Interviewer: A phenylalanine sits on a loop at the edge of this site, offering its ring beside a stretch of strands. The target is the TATA-box-binding protein of a Methanosarcinales archaeon, and the binder is a helical minibinder of 71 residues.

The target sequence is: MIELKIENVVASTKISEGFDLKQLESELSNVRKSKKRFPGLIYRIEEPKAAVLIFASGKVVCTGAQNVEDVEIVLNTMKNDIKKIGIEVKENTKIKVHNIVASVDMGTELNLNKIASGLGLENVEYEPEQFPGVICRTEDPKSVILIFGSGKLVVTGSPSVETCKKSVENIKQQLEGLGLL

The starting binder is: MSFSFVKILYKHLKDDDDEDEDVIYLSVFFTLKALRAVKGLSKETLKKMLKSISNGDFKEFIEELFEEFVK

Folding the sequences together gives this model.
């Protein structure tokens, strides 16, 4: 039916009680030191494309991935690289997904003035001279949905793919009920 | 450009979870990056929007993410 494209996943886990970042930077491939003001390393991988922020505390943050499966692949690849240089990591750590960014194509142009009027004033912002989309804050599930006249949506602020899909289904049903989709 | 959208998004993410600021700024960054794909927003516009919400230390990190993920 409507296809939802995951654009990004932000997730974190803790894989060590602490790292010597100087050792990691010197011995680990695909890593560079961030600028002096950011206290960590950036591990990069191109396939699947992502970056992992490595902190001295042993916390890592994976970003840039386009699905949760890729997060697992990237983190496992990085853990293996760290183990190969003789540094211990925790196995089977819990991954917390913090945010999902997704896009949706509704397949038709949308009348943003009618949508903004129909959805109501409380959770909707539409000032096209400042931003060319309708900004909709949702509850149950909580998210932010951007609606554009092209029929394209950006959905963000969701902690899982399932809640993201629910937010999209809910907005679709509202627009259909108003006769706007 | 739309500073109100960026502030709305930041507040939404902040209110829902008491997470580290780095997670919140990453979430905002990648939302804005998705807007390039959907609306063709310029790299310069995205930088301006991010500067409106960033603090000093994390702002520099966001600039590095631009170099990694935005052409």
């Amino acid at each position: 039916m409507i296809e939802l494209k995951i654009e990004n996943v932000v997730a974190s886990t803790k894989i060590s009680e602490g790292f010597d970042l100087k050792q990691l930077e010197s011995e680990l491939s695909n890593v560079r030191k961030s600028k002096k003001r950011f206290p960590g390393l950036i591990y990069r991988i191109e396939e699947p494309k992502a970056a992992v922020l490595i902190f001295a505390s042993g916390k890592v943050v994976c970003t840039g991935a386009q699905n949760v499966e890729d997060v697992e692949i990237v983190l496992n690849t990085m853990k293996n690289d760290i183990k190969k240089i003789g540094i211990e990591v925790k196995e089977n750590t819990k991954i917390k997904v913090h945010n999902i960014v997704a896009s949706v194509d509704m397949g038709t142009e949308l009348n943003l003035n009618k949508i903004a009027s129909g959805l109501g004033l409380e959770n909707v912002e539409y000032e096209p001279e400042q931003f060319p989309g309708v900004i909709c804050r949702t509850e149950d599930p909580k998210s932010v949905i951007l609606i554009f006249g092209s029929g394209k949506l950006v959905v963000t602020g969701s902690p899982s793919v399932e809640t993201c899909k629910k937010s999209v289904e809910n907005i679709k049903q509202q627009l259909e009920g108003l006769g706007l989709l | 450009m739309s500073f109100s959208f960026v502030k709305i998004l930041y507040k939404h993410l902040k209110d829902d979870d008491d997470e580290d600021e780095d997670v919140i700024y990453l979430s905002v960054f990648f939302t804005l990056k998705a807007l390039r794909a959907v609306k063709g927003l310029s790299k310069e516009t995205l930088k301006k929007m991010l500067k409106s919400i960033s603090n000093g230390d994390f702002k520099e990190f966001i600039e590095e993410l631009f170099e990694e993920f935005v052409k």

How should we read the trials?

Designer: Every structure and outcome here is a computational prediction, with no experimental measurement behind it. Each trial puts mutations into the parent sequence, meaning the best binder so far, and is compared with it.

Interviewer: What happens with Ser4Tyr/Phe61Leu?

Designer: It outperforms the start in silico by a wide margin and becomes the parent sequence. In helix 1, Ser4 only grazes target Gln130, whereas Tyr4 lies against target Glu127 and Gln130 and hydrogen-bonds to Glu125. In helix 4, Leu61 keeps the contacts that phenylalanine makes with target Phe38 and Leu53. Either tyrosine's reach or leucine's fit could be responsible.

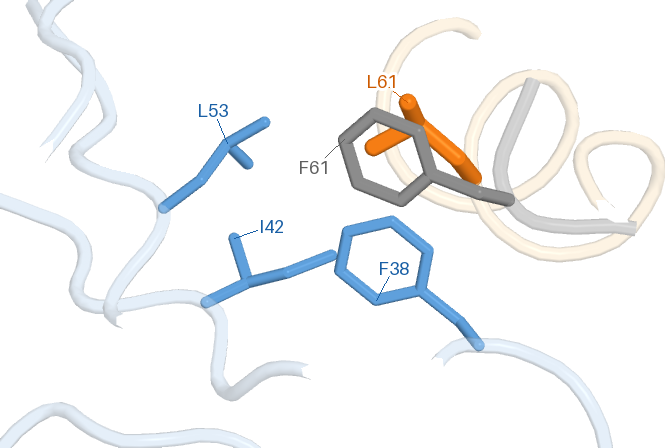
Phe61Leu is shown with the old side chain in gray, the new in orange, and target Phe38, Ile42 and Leu53 in blue. Here and below, any dashes link polar atoms that lie close in one sampled model; a bond that most other predictions lack is treated as absent in the text.

Interviewer: And Tyr4Glu/Lys39Met?

Designer: The prediction is about level, so the parent sequence stays. Glu4 gives up the tyrosine's hydrogen bond and packing. In helix 2, Met39 adds target Phe131 and Pro132 to the lysine's contact with Phe148. A loss and a gain may be cancelling.

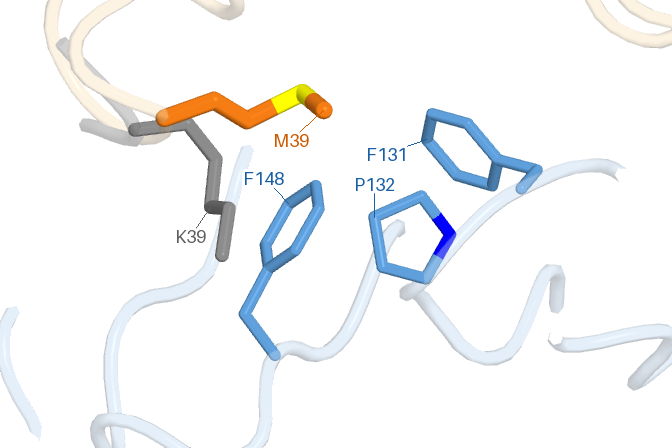
Lys39Met is shown with target Phe131, Pro132 and Phe148.

Interviewer: How does Asp16Glu/Glu67Asn fare?

Designer: Predicted stability hardly moves, and neither mutation is kept. The binder loses the contact of loop residue Asp16 with target Lys142 and the salt bridge from Glu67, in helix 4, to target Arg32. Both seem dispensable.

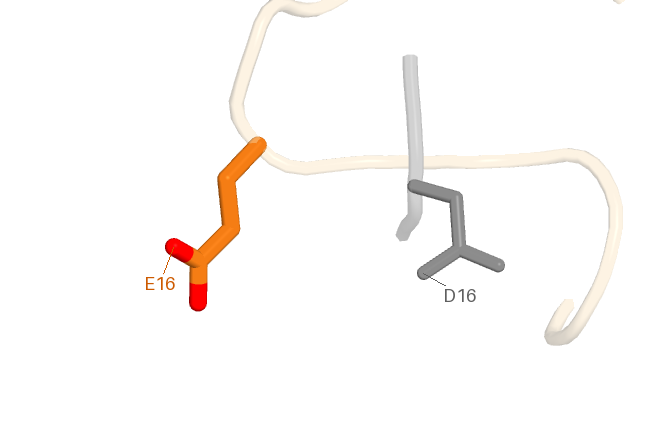
Asp16Glu is shown with the old binder laid onto the new pose and no target residue close enough to draw.

Interviewer: What about Leu26His/Ala34Met?

Designer: That pair is predicted to destabilize the complex severely and is dropped. Both lie in helix 2. His26 keeps leucine's contacts with target Val10 and Thr63 and adds Leu53, while Met34 extends beyond target Val154 to Glu7, Val101 and Ser103. Added contacts need not help: a polar ring may be costly among hydrophobic side chains, or methionine may crowd the strands.

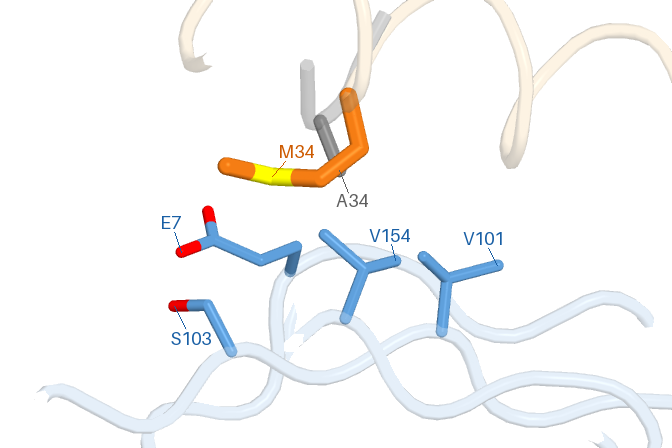
Ala34Met appears beside target Glu7, Val101, Ser103 and Val154.

Interviewer: What does Asp22Asn/Asp57Gly do?

Designer: It roughly ties in silico and is set aside. In helix 2, position 22 trades a salt bridge with target Lys59 for packing against Leu53 and Phe55, perhaps an even exchange. Binder loop position 57 only skims target Arg37 and Phe38 either way.

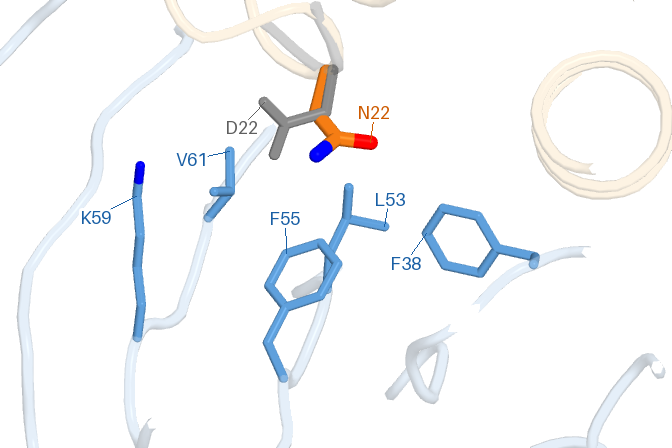
Asp22Asn is drawn with target residues including Leu53, Phe55 and Lys59.

Interviewer: And Glu60Ile/Leu65Tyr, in helix 4?

Designer: It underperforms badly in silico and is discarded. Glu60 rests against target Lys35 and Arg37 and hydrogen-bonds to the backbone of Arg37 and Phe38. Isoleucine's side chain cannot make those bonds and meets only target Lys36. Tyr65 presses on target Ala51, Leu53 and Thr63, where leucine just brushes Thr63. Lost hydrogen bonds or added bulk could explain the result.

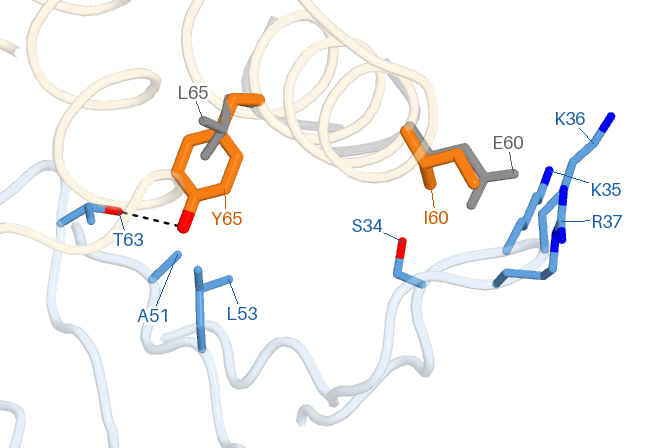
Glu60Ile/Leu65Tyr is shown with target residues including Lys35, Lys36, Arg37, Ala51, Leu53 and Thr63.

Interviewer: What comes of Phe5Ile/Val23Ile?

Designer: This trial is predicted to stabilize the complex, and both mutations join the parent sequence. In helix 1, Ile5 retains the ring's contacts with target Phe131 and Ile135, though not Leu146. In helix 2, Ile23 keeps target Val10 and His98 and also reaches Val61. Its extra methyl group may fill a hydrophobic gap, but neither mutation is tested alone.

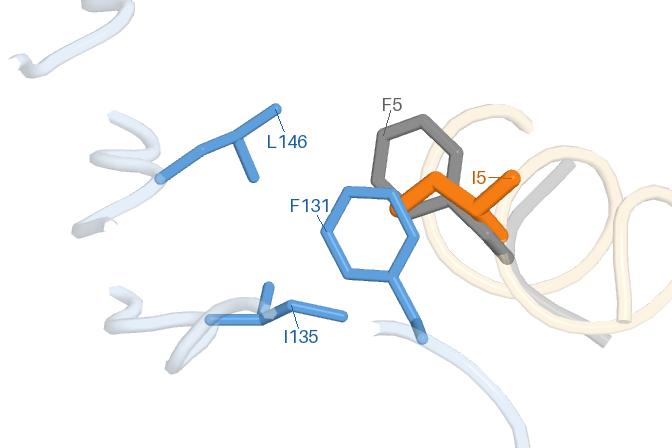
Phe5Ile appears with target Phe131, Ile135 and Leu146.

Interviewer: How about Leu13Ser/Phe69Thr?

Designer: A large destabilization is predicted, so the parent sequence stands. Phe69, in helix 4, covers target Lys49, Ala50, Ala51 and Gly64, while threonine makes no lasting contact. Ser13, in helix 1, loses leucine's faint touch on target Thr156 and Gly157. Uncovering the patch under the ring is a plausible cause, though the serine may contribute.

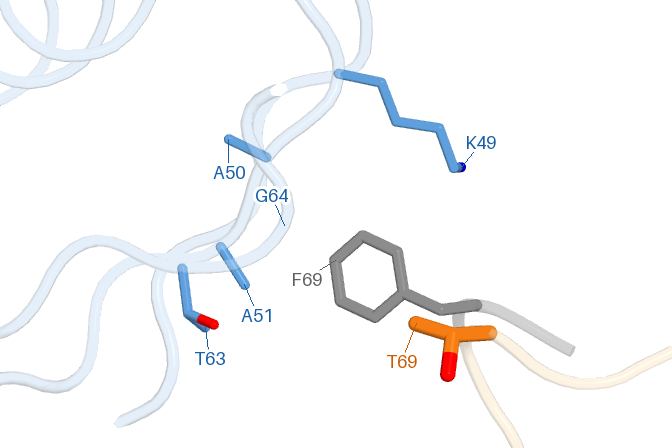
Phe69Thr is shown with target Lys49, Ala50, Ala51, Thr63 and Gly64.

Interviewer: Where does Ile5Lys/Val38Met land?

Designer: It greatly underperforms in silico and is not kept. Lys5 still touches target Phe131 and Ile135 and gains salt bridges to Glu125 and Glu127, but binder Tyr4 loses packing. In helix 2, Val38 nestles against target Phe148, Lys152 and Val154; methionine leaves Phe148 and adds Ser103 and Leu153. Charge beside a hydrophobic patch, or excess length at position 38, may outweigh the salt bridges.

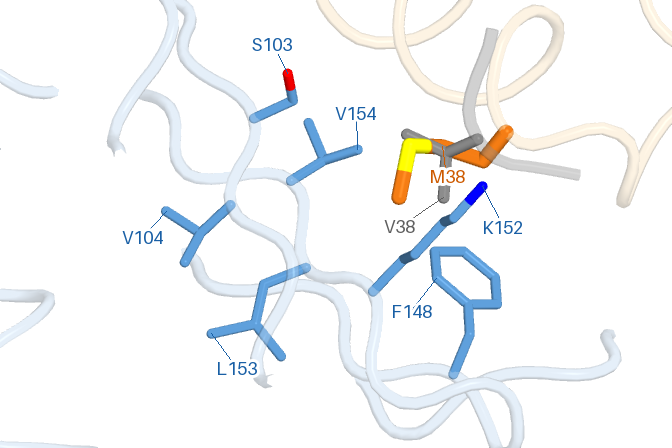
Val38Met is drawn with target residues including Ser103, Phe148, Lys152 and Val154.

Interviewer: And His12Ala/Asp18Glu?

Designer: Little changes in the prediction, and the parent sequence remains. In helix 1, Ala12 keeps contact with target Arg137 but loses histidine's packing with Val144 and hydrogen bond to Glu125, which apparently matter little. Binder loop position 18 has no persistent target contact in either form.

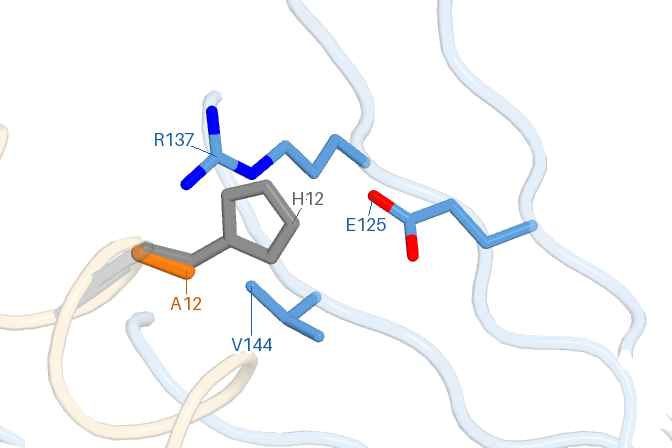
His12Ala appears with target Glu125, Arg137 and Val144.

Interviewer: What follows from Asp16Thr/Glu19Gln?

Designer: These loop mutations are about neutral in silico and are left behind. Thr16 loses a marginal contact with target Lys142, and Gln19 loses glutamate's hydrogen bond and packing with target His98. Polar contacts compete with water, so their net value may be small.

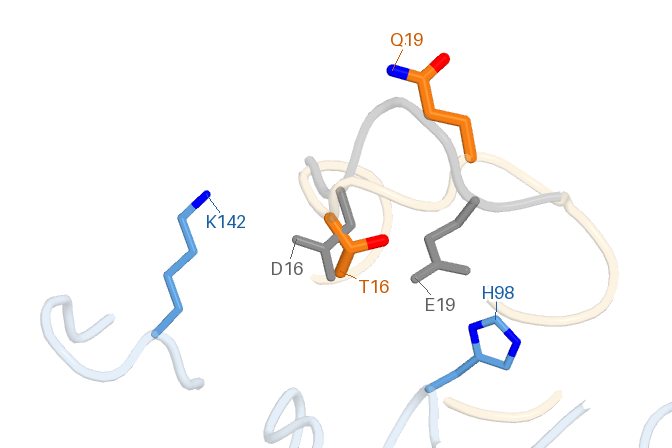
Asp16Thr/Glu19Gln is shown with target His98 and Lys142.

Interviewer: How does Phe58Met/Glu63Gln compare?

Designer: Its computed stability is much like that of the parent sequence, which stays. In helix 4, Met58 leans on target Phe38 as phenylalanine does, suggesting that a ring is optional there. Binder position 63 makes no steady contact before or after.

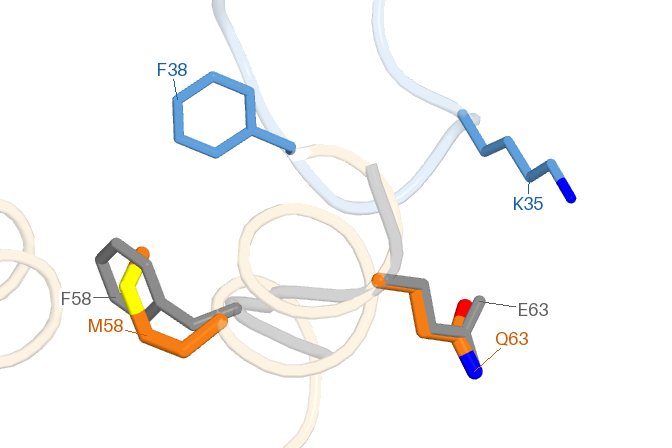
Phe58Met/Glu63Gln is drawn with target Lys35 and Phe38.

Interviewer: What about Tyr4Leu/Leu26Phe?

Designer: The pair underperforms in silico and is dropped. Leu4 holds target Glu127 and Gln130 but misses Phe131, which tyrosine touches in this parent sequence. Phe26 keeps target Val10 and swaps Thr63 for Leu53 and Val61, while binder Phe58 comes off target Phe38. The larger side chain may disturb helix 4, though either mutation could carry the cost.

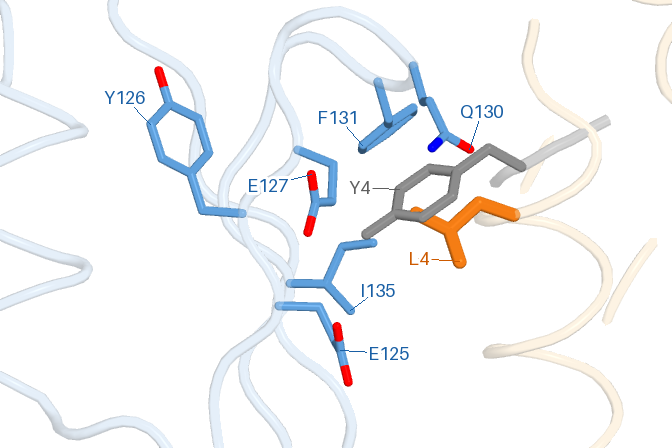
Tyr4Leu appears with target residues including Glu127, Gln130 and Phe131.

Interviewer: And Glu19Asp/Lys39Ala?

Designer: No real change is predicted, and neither is carried forward. Asp19 preserves the hydrogen bond to target His98 without glutamate's packing. Ala39 still meets target Phe148, so lysine's charge and length seem unnecessary.

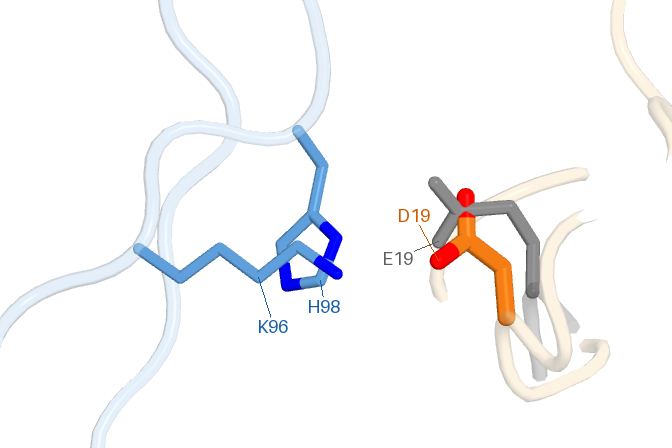
Glu19Asp is shown with target Lys96 and His98.

Interviewer: What does Leu13Met/Asp22Ser give?

Designer: It gives a near tie in silico, leaving the parent sequence in place. Met13 settles against target Thr156 and Gly157, which leucine scarcely reaches. Ser22 forfeits the salt bridge to target Lys59 and only grazes Phe38, Leu53 and Phe55. The effects may offset each other, or both may be small.

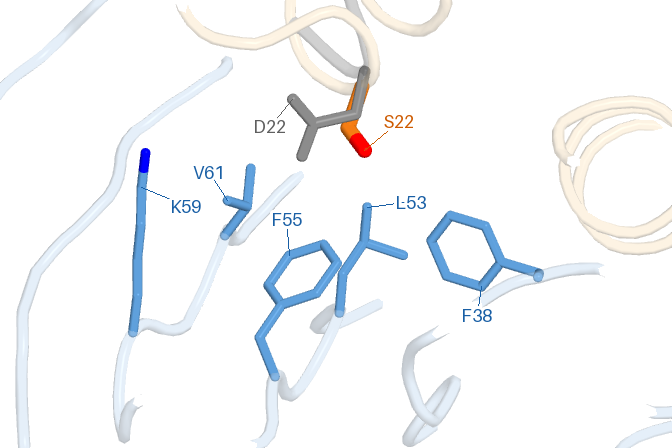
Asp22Ser is drawn with target Phe38, Leu53, Phe55, Lys59 and Val61.

Interviewer: How does Leu26Lys/Val38Ile turn out?

Designer: The complex is predicted to be strongly destabilized, so both are discarded. Lys26 keeps target Thr63 but loses Val10, and Ile38 keeps target Lys152 and Val154 but loses Phe148. Binder Leu61 also parts from target Leu53, and binder Asp22 from target Lys59. A charge probably suits the hydrophobic strand surface poorly, and isoleucine may not fit valine's space.

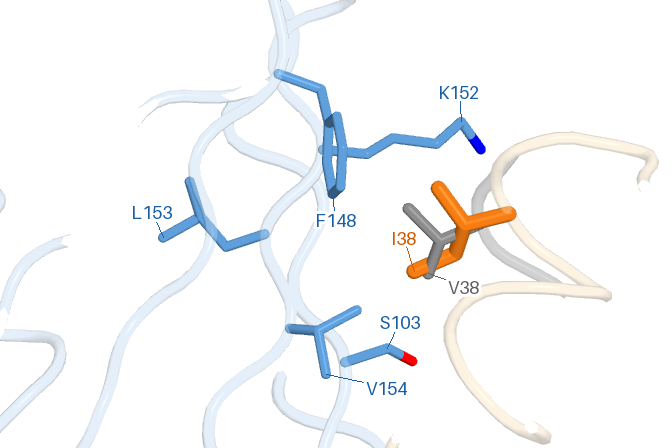
Val38Ile appears with target residues including Phe148, Lys152 and Val154.

Interviewer: What happens with Phe30Met/Val38Leu?

Designer: It underperforms by a large margin in silico and is not adopted. Met30, in helix 2, touches target Asn8, Thr63 and Gly64 just as phenylalanine does, so the contacts there explain nothing. Leu38 keeps target Phe148 and Lys152, but both it and binder Ala34 lose target Val154. That end of the helix may sit less snugly.

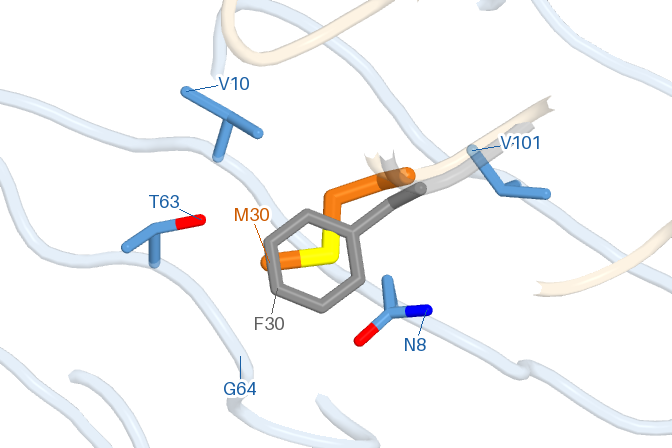
Phe30Met is shown with target Asn8, Val10, Thr63, Gly64 and Val101.

Interviewer: Which design is best overall?

Designer: The one carrying Ser4Tyr/Phe5Ile/Val23Ile/Phe61Leu. It far outperforms the start in silico, and its interface is predicted with confidence.

Its sequence is: MSFYIVKILYKHLKDDDDEDEDIIYLSVFFTLKALRAVKGLSKETLKKMLKSISNGDFKELIEELFEEFVK

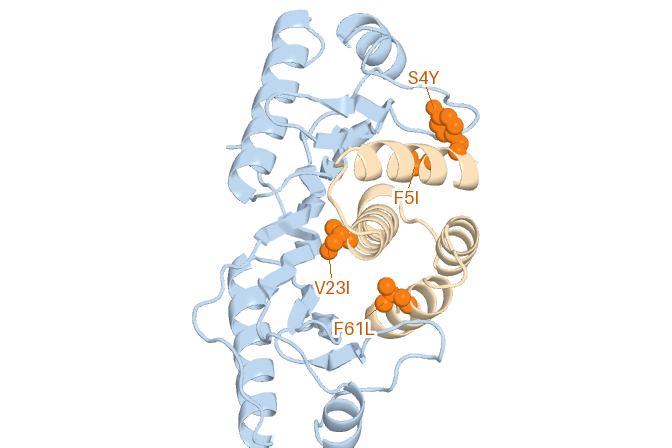
The whole final complex shows the target in pale blue, the binder in pale orange, and side chains that differ from the start as orange spheres.

Interviewer: So what does this target want from a binder?

Designer: The predictions favor closely fitted hydrophobic side chains, though paired mutations make each preference an inference. Helix 2 carries the middle of the interface, with Ile23 and Leu26 on target Val10, Phe30 over target Asn8 and Thr63, and compact Ala34 and Val38 against target Val154. Binder Ser27 and Thr31 hydrogen-bond to target Asn99 and Thr156, but are never varied.

On one flank, the predictions favor binder Tyr4 and Ile5 around target Phe131. On the other, they favor Leu61 against target Phe38 and Leu53, Glu60 bonding to the target's loop backbone, and a large hydrophobic side chain such as Phe69 over target Ala50 and Ala51. Binder positions 12, 16, 18, 19, 22 and 39 look tolerant.

They argue against polar, charged or aromatic replacements at binder position 26, a positive charge at 5, anything larger than valine at 38, and added bulk at 34 or 65. Extra contacts and salt bridges count for little in these predictions when they come with a poorer hydrophobic fit.